# Mutating a nanobody against a DUF892 family protein

The target is a DUF892 family protein from Geobacteraceae: MANKPIAIYLNDHLAGSVTALQILDSLLKRQTGTTLERALAELRSEIADDRRELEILMARLHIPESSTRKTAAWFSEKLYELKAQVDDPSGQLFLLEALDTLSIGIEGKALLWKALDAAAKSVHALQGMEYDYLIQRAAAQRNLVEKMRLRAARSALANGT

The starting nanobody, numbered sequentially along its chain: EVQLVESGGGVVQPGGSLRLSCVASRIIVSLLTMAWYRQTPGNQRDWLATILSSGSKFYADSVKGRFTVSRDNAKNTVYLQMNSLRPEDTALYYCRDKTNDYWGQGTLVTVSS

This is the structural model for those sequences.
């Protein structure tokens, strides 16, 4: 199981979900006391629940979670770049770029659920997951992120031009 | 201990309506993600509807526009309003506390054709 394509695919997405939660933790620290705090906290809770769904599936398939995170390198490198940004005194560029990265990550999660749903037609072990619900939830999450992202863009890109 | 008790199932003609109730004890439904499922013999449980603690609602395509999930926080109860029922809606219907993974015993809905 550990070296099969499904094990590689699931572990790649699991690693991506860890980084998405780290981005949300960074955003929540910066947004404490703001009007965005509640929405980001609810989003973090929902994304953590989606990770748990993936972990439950992996356990059912007897697929061990990878101890390495190398397969999420792009997402992790983006988080590192965001944290290293120093020319952003308002924090609005960090907010915009973190939300960009999160939006991409949520779409990646939707692609995961769609791929598993397609494979479940011929792979019985993938059946029983609520793919339709998980896909709809990812779409709702991305819509929420998009609203915050466009608001941040108006602020970040108007300043210092 | 946590209990979820479904009720409101029964026999109805095609095109009819039913309202299912799920009364919860020892949990507060307004703080949790609550969901409805159904199961036909020999098949896995199918997800139908979810209501988040925020009040956001999600539906399976097969029931969208016909079924509505709601809750009454004062009664600690989750509802599934089922309209325009079809023979393929015949199943055992379950309420689930998805946050804590508790299930009810189910209520039978039969749509006779």
């Amino acid at each position: 199981m550990a070296n099969k394509p499904i094990a590689i695919y699931l572990n790649d997405h699991l690693a991506g979900s860890v980084t998405a939660l780290q981005i949300l933790d960074s955003l929540l620290k910066r947004q404490t006391g703001t009007t965005l705090e509640r929405a980001l906290a609810e989003l973090r809770s929902e994304i953590a629940d989606d990770r748990r769904e993936l972990e439950i599936l992996m356990a059912r398939l007897h697929i061990p979670e990878s101890s390495t995170r190398k397969t999420a390198a792009w997402f992790s490198e983006k988080l590192y770049e965001l944290k290293a940004q120093v020319d952003d005194p308002s924090g609005q560029l960090f907010l915009l770029e973190a939300l960009d990265t999160l939006s991409i990550g949520i779409e990646g999660k939707a692609l995961l659920w769609k791929a598993l749903d397609a494979a479940a037609k011929s792979v019985h072990a993938l059946q029983g997951m609520e793919y339709d619900y998980l896909i709809q939830r990812a779409a709702a999450q991305r819509n929420l992120v998009e609203k915050m992202r466009l608001r941040a863009a108006r602020s970040a890109l108007a300043n210092g031009t | 201990e946590v209990q979820l008790v479904e009720s409101g199932g029964g026999v109805v003609q095609p095109g009819g309506s039913l309202r299912l109730s799920c009364v919860a004890s020892r949990i507060i439904v307004s703080l949790l993600t609550m969901a409805w499922y159904r199961q036909t013999p020999g098949n896995q449980r199918d997800w139908l509807a979810t209501i988040l603690s925020s009040g956001s609602k999600f539906y399976a395509d097969s029931v969208k526009g016909r079924f509505t999930v709601s809750r009454d926080n004062a009664k600690n109860t989750v509802y599934l309003q089922m309209n325009s029922l079809r023979p393929e809606d015949t199943a055992l219907y379950y309420c689930r506390d998805k946050t804590n993974d508790y299930w009810g015993q189910g209520t039978l809905v039969t749509v006779s054709s």

All structures and binding outcomes here are computer predictions, not measurements.

1. The first mutant carries p.Lys98Gln, in the nanobody's CDR3, where the lysine forms salt bridges with the target's Glu53 and Glu130. Predicted binding is weaker, so the starting design remains the baseline. The model cannot place this mutant on the target with confidence. Glutamine is polar but neutral, which suggests that the two carboxylates need a positively charged partner.

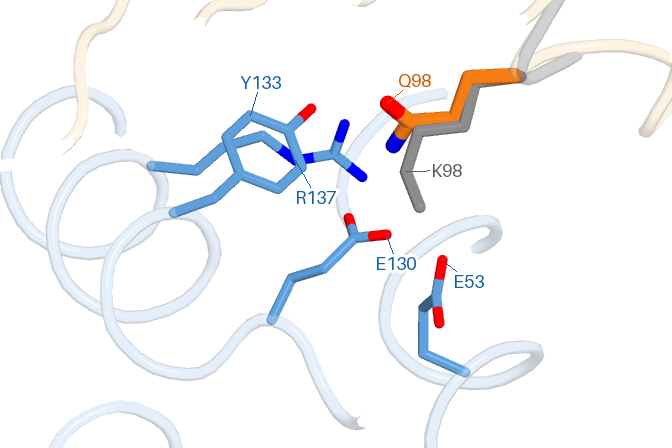
The p.Lys98Gln mutation laid onto the baseline pose, with the old side chain in gray, the new one in orange and the target's Glu53, Glu130, Tyr133 and Arg137 in blue. Here and below, any dashes link polar atoms that lie close in one sampled model; some don't hold up in repeat predictions, and the text doesn't count them.

2. Next come p.Leu52Tyr and p.Tyr59Asn, both in CDR2. Leu52 only grazes the target's Glu46, Tyr133 and Arg137, while Tyr59 hydrogen-bonds through its backbone to the target's Gln136. The pair is predicted to be harmful and is dropped. No reliable pose emerges. A tyrosine ring may be too bulky at position 52, but the change at 59 could equally be responsible.

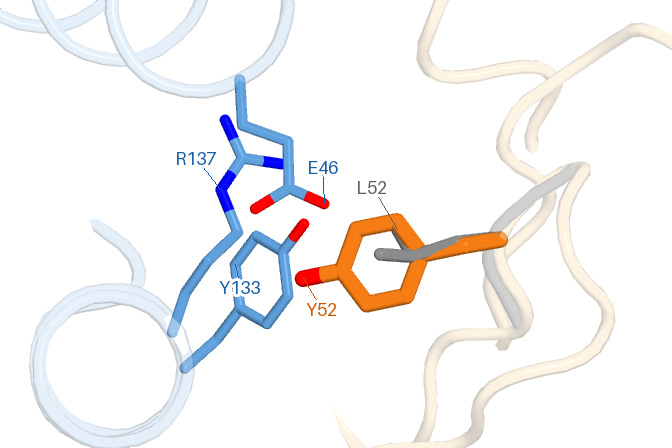
The p.Leu52Tyr mutation overlaid on the baseline pose, near the target's Glu46, Tyr133 and Arg137.

3. With p.Lys98Met, the CDR3 lysine that bridges the target's Glu53 and Glu130 gives way to a neutral chain of similar length. The calculation disfavors it, and the lysine stays. Again the pose is uncertain. Since both glutamine and methionine fall short on their own, the missing charge is the likeliest explanation.

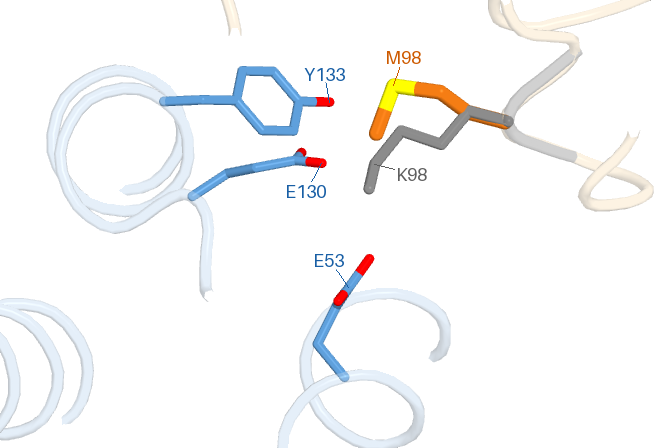
The p.Lys98Met mutation placed on the baseline pose, with the target's Glu53, Glu130 and Tyr133.

4. This mutant combines p.Lys98Arg and p.Thr99Ser in CDR3. Lys98 pairs with the target's Glu53 and Glu130, and Thr99 just brushes the target's Arg52. Together they are predicted to improve binding, and the mutant becomes the baseline. Arg98 keeps the salt bridges and also rests against the target's Tyr133, while Ser99 makes no lasting contact. Arginine's flat, charged guanidinium group suits both carboxylates and aromatic rings, a plausible source of the gain, though the serine may contribute.

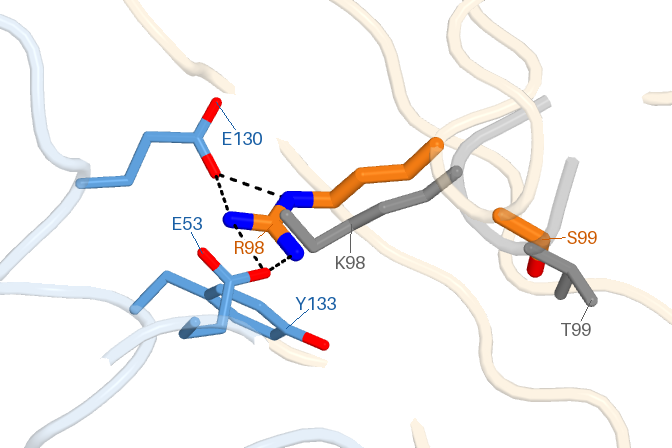
The p.Lys98Arg and p.Thr99Ser mutations, with the target's Glu53, Glu130 and Tyr133.

5. In CDR1, p.Thr33Arg replaces a small residue that lies just within reach of the target's Tyr133. Predicted binding is much weaker, and the baseline keeps its threonine. The model finds no convincing pose. Although target acids lie nearby, a long cation here might crowd Tyr133 or be repelled by the target's Arg137.

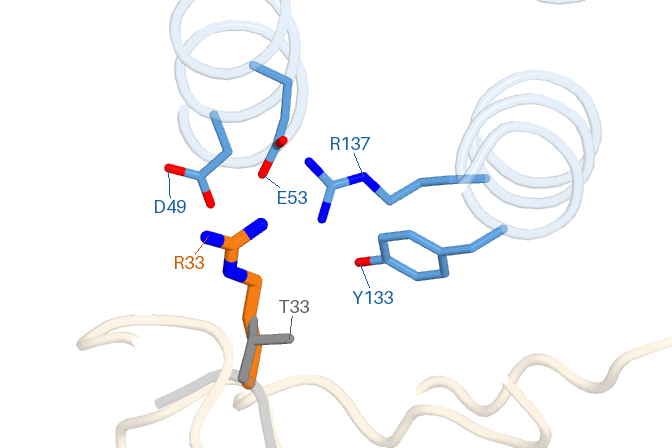
The p.Thr33Arg mutation, with the target's Asp49, Glu53, Tyr133 and Arg137.

6. Here p.Tyr59Arg in CDR2 accompanies p.Arg98Lys in CDR3. Tyr59 has its backbone bond to the target's Gln136, and Arg98 engages the target's Glu53, Glu130 and Tyr133. The combination is predicted to be very harmful and is set aside. Yet Arg59 and Lys98 keep those same contacts, which therefore do not explain the drop. Lysine may fit less well than arginine, or the tyrosine may support the nanobody's own structure.

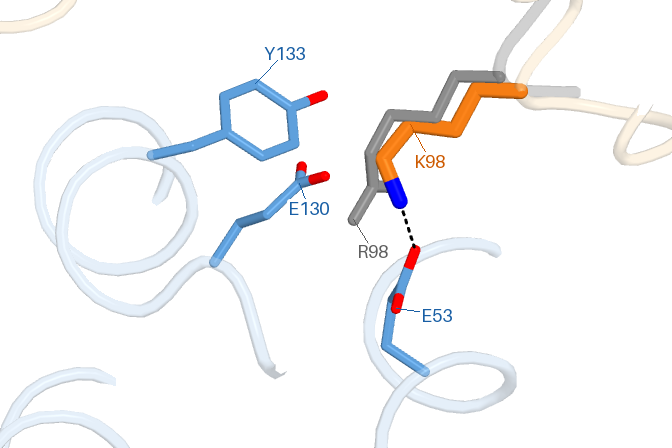
The p.Arg98Lys mutation beside the target's Glu53, Glu130 and Tyr133.

7. The single mutation p.Thr50Ile alters a CDR2 residue that sits against the target's Tyr133. It is predicted to be helpful and joins the baseline. Ile50 touches the same tyrosine. Isoleucine keeps threonine's branched shape but trades the hydroxyl for a slightly larger hydrocarbon group, which probably covers the aromatic ring better. With nothing else changed, the credit belongs to this mutation.

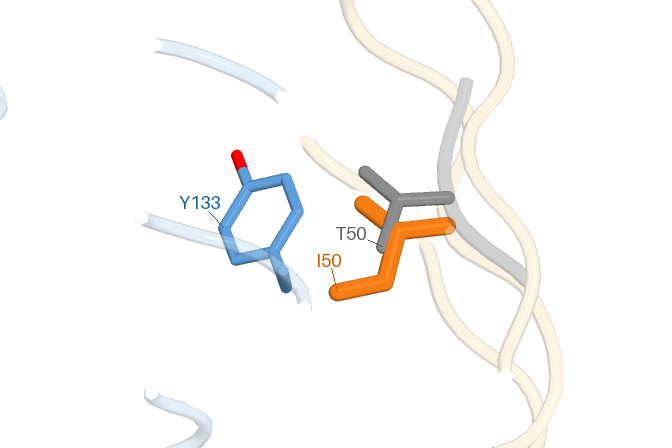
The p.Thr50Ile mutation next to the target's Tyr133.

8. Now p.Leu52Met in CDR2 is paired with p.Arg96Lys in CDR3. In the current baseline, Leu52 leans on the target's Tyr133 and Arg96 forms a salt bridge with the target's Glu130. The mutant is predicted to impair binding, so neither change is kept. Met52 shifts to the target's Glu46, Asp49 and Arg137, and the nanobody's Ser54 gains a hydrogen bond to Glu46. However, Lys96 has no stable partner, and the nanobody's Tyr59 loses its bond to the target's Gln136. These losses seem to outweigh the additions, perhaps because the shorter lysine cannot hold Glu130.

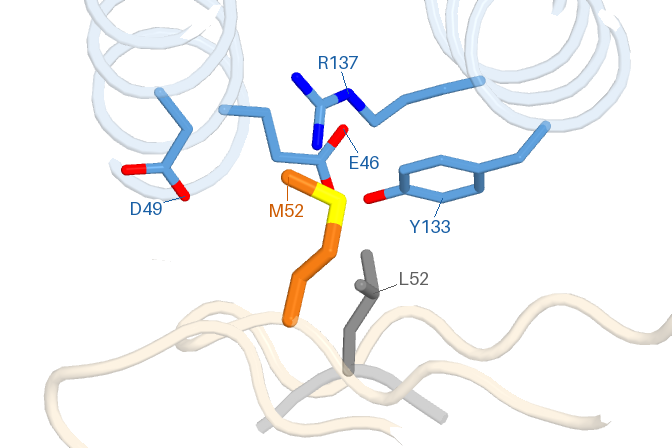
The p.Leu52Met mutation among the target's Glu46, Asp49, Tyr133 and Arg137.

9. The mutations p.Leu32Val in CDR1 and p.Ser53Pro in CDR2 change residues that have no consistent contact with the target. Predicted binding is stronger, and both are carried into the baseline. Neither new residue makes steady contact either, so the contacts offer no explanation. Proline restricts the backbone and valine is less flexible than leucine, so either might steady its loop.

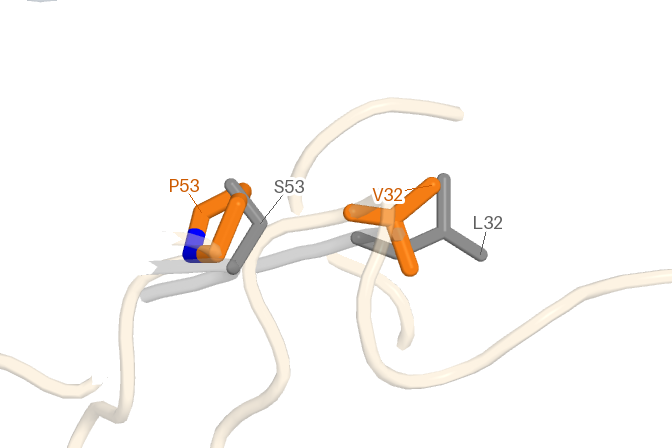
The p.Leu32Val and p.Ser53Pro mutations, with no target residue close enough to be drawn.

10. This mutant has p.Phe58Tyr in CDR2 and p.Arg98Tyr in CDR3. Phe58 lies along a target helix, touching Tyr133, Gln136, Arg137 and Ala140, while Arg98 meets the target's Glu53, Glu130 and Tyr133. The calculation strongly disfavors the pair, leaving the baseline unchanged. No dependable pose is found. Losing the charge at 98 fits the earlier glutamine and methionine results, though the extra hydroxyl at 58 could also hurt.

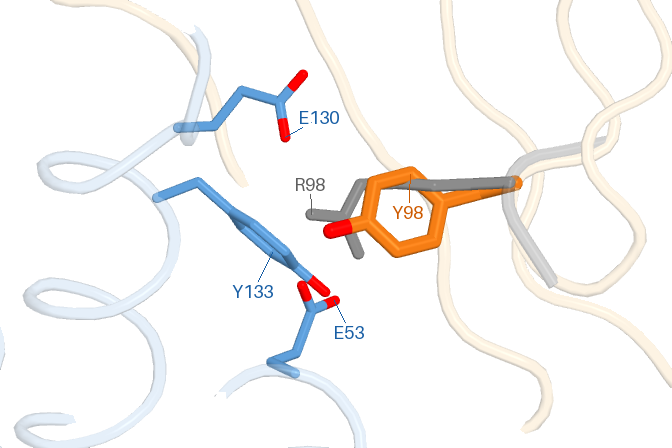
The p.Arg98Tyr mutation overlaid on the baseline pose, with the target's Glu53, Glu130 and Tyr133.

11. With p.Ile50Tyr in CDR2 and p.Arg96His in CDR3, the mutations replace an isoleucine resting on the target's Tyr133 and an arginine paired with the target's Glu130. Predicted binding falls sharply, and both are discarded. The model cannot settle on a pose. Tyrosine may overfill the space at 50, and histidine, shorter and mostly neutral, is probably a poor partner for the glutamate.

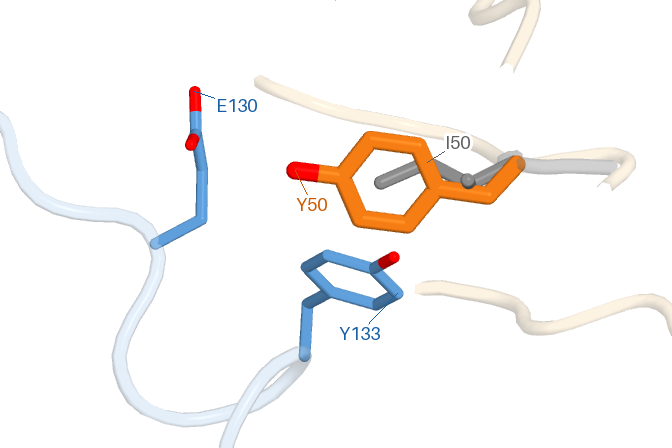
The p.Ile50Tyr mutation laid onto the baseline pose, near the target's Glu130 and Tyr133.

12. Both p.Ser54Gly and p.Tyr59Asp fall in CDR2. Ser54 skims the target's Glu42 and Glu46, and Tyr59 bonds through its backbone to the target's Gln136. They are predicted to impair binding greatly and are not retained. Gly54 has no steady contact, while Asp59 keeps the backbone bond, so the contacts say little about a loss this large. Glycine may loosen the loop, or removing the tyrosine ring may unsettle the neighboring structure.

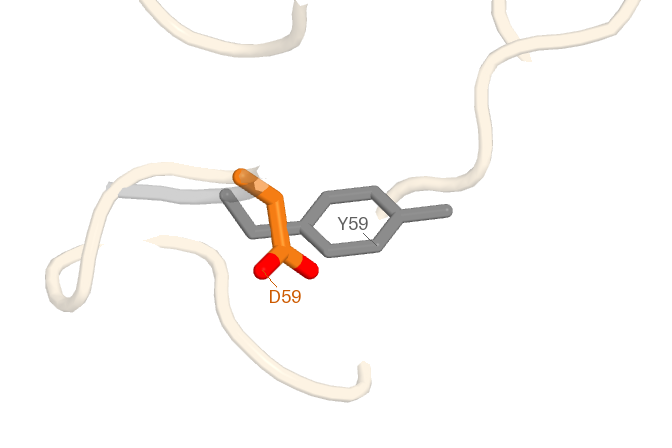
The p.Tyr59Asp mutation, with no target residue near enough to be shown.

13. Also in CDR2, p.Ile50Trp and p.Phe58Leu change residues that both touch the target's Tyr133, with Phe58 extending over its Gln136, Arg137 and Ala140. This mutant is predicted to be very harmful, and the baseline stands. Its pose is unreliable. Tryptophan may be too large at 50, as suspected for tyrosine, while leucine lacks the broad ring face that covers the helix. The two effects cannot be separated.

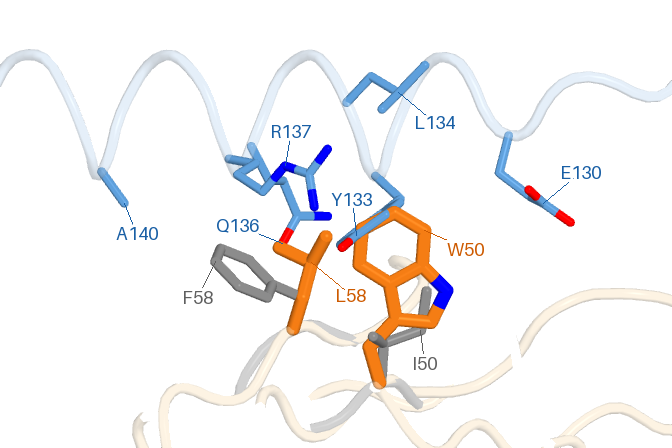
The p.Phe58Leu and p.Ile50Trp mutations on the baseline pose, with the target's Glu130, Tyr133, Leu134, Gln136, Arg137 and Ala140.

14. Next, p.Ser54Thr in CDR2 comes with p.Arg98Lys in CDR3. The serine lightly touches the target's Glu42 and Glu46, and the arginine contacts the target's Glu53, Glu130 and Tyr133. Predicted binding is far weaker, so both original residues stay. Thr54 settles against Glu42 and Lys98 keeps the arginine's partners, but the nanobody's Leu52 loses touch with Glu46. This repeats the drop seen with lysine in mutant 6, suggesting a preference for arginine, although neither mutant tests that swap alone.

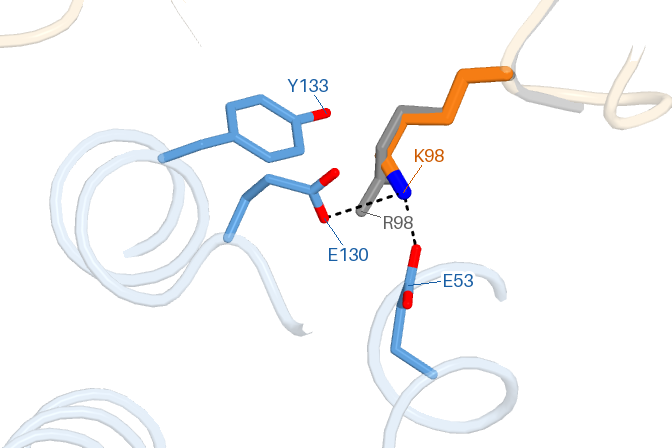
The p.Arg98Lys mutation, shown with the target's Glu53, Glu130 and Tyr133.

15. The CDR2 mutations p.Ile50Thr and p.Leu52Glu replace side chains that rest on the target's Tyr133 and Glu46, respectively. The pair is strongly disfavored by the calculation and is left out. Thr50 still touches Tyr133. Glu52 hydrogen-bonds to that tyrosine and forms a salt bridge with the target's Arg137, but it also sits close to the negative Glu46. That repulsion, along with undoing the favorable isoleucine, probably costs more than the new bonds return.

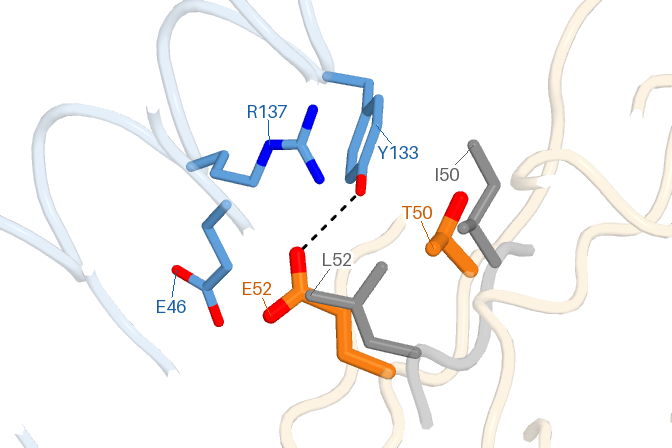
The p.Leu52Glu and p.Ile50Thr mutations, with the target's Glu46, Tyr133 and Arg137.

The best design overall is mutant 9, which carries p.Leu32Val, p.Thr50Ile, p.Ser53Pro, p.Lys98Arg and p.Thr99Ser. Its predicted binding is much stronger than the starting design's, and the model has moderate confidence in its interface.

Its sequence is: EVQLVESGGGVVQPGGSLRLSCVASRIIVSLVTMAWYRQTPGNQRDWLAIILPSGSKFYADSVKGRFTVSRDNAKNTVYLQMNSLRPEDTALYYCRDRSNDYWGQGTLVTVSS

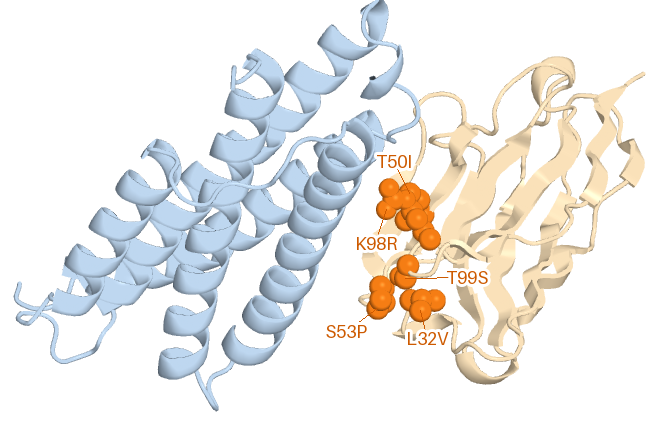
The whole final complex, with the target in pale blue, the nanobody in pale orange and the side chains that differ from the start as orange spheres.

For this target, the predictions favor positive charge facing Glu53 and Glu130, with nonpolar cover around Tyr133. On the nanobody, that means a cation at 98, apparently best as arginine, and probably arginine at 96 too. Position 50 favors the compact, hydrophobic isoleucine, while Phe58 covers the target helix from Tyr133 to Ala140. The framework's Tyr37 and Trp47, never varied, complete the patch: the first bonds to the target's Glu130, and the second lies across its Glu130, Asp132 and Tyr133.

The predictions also support keeping the nanobody's Val32 and Pro53 as a pair, along with Leu52, Ser54 and Tyr59, though these last three were only replaced alongside other mutations. The clearest things to avoid are a neutral residue at 98 and arginine at 33. Large aromatics at 50 and an acid at 52, beside the target's Glu46, also look unfavorable, on evidence from double mutants alone.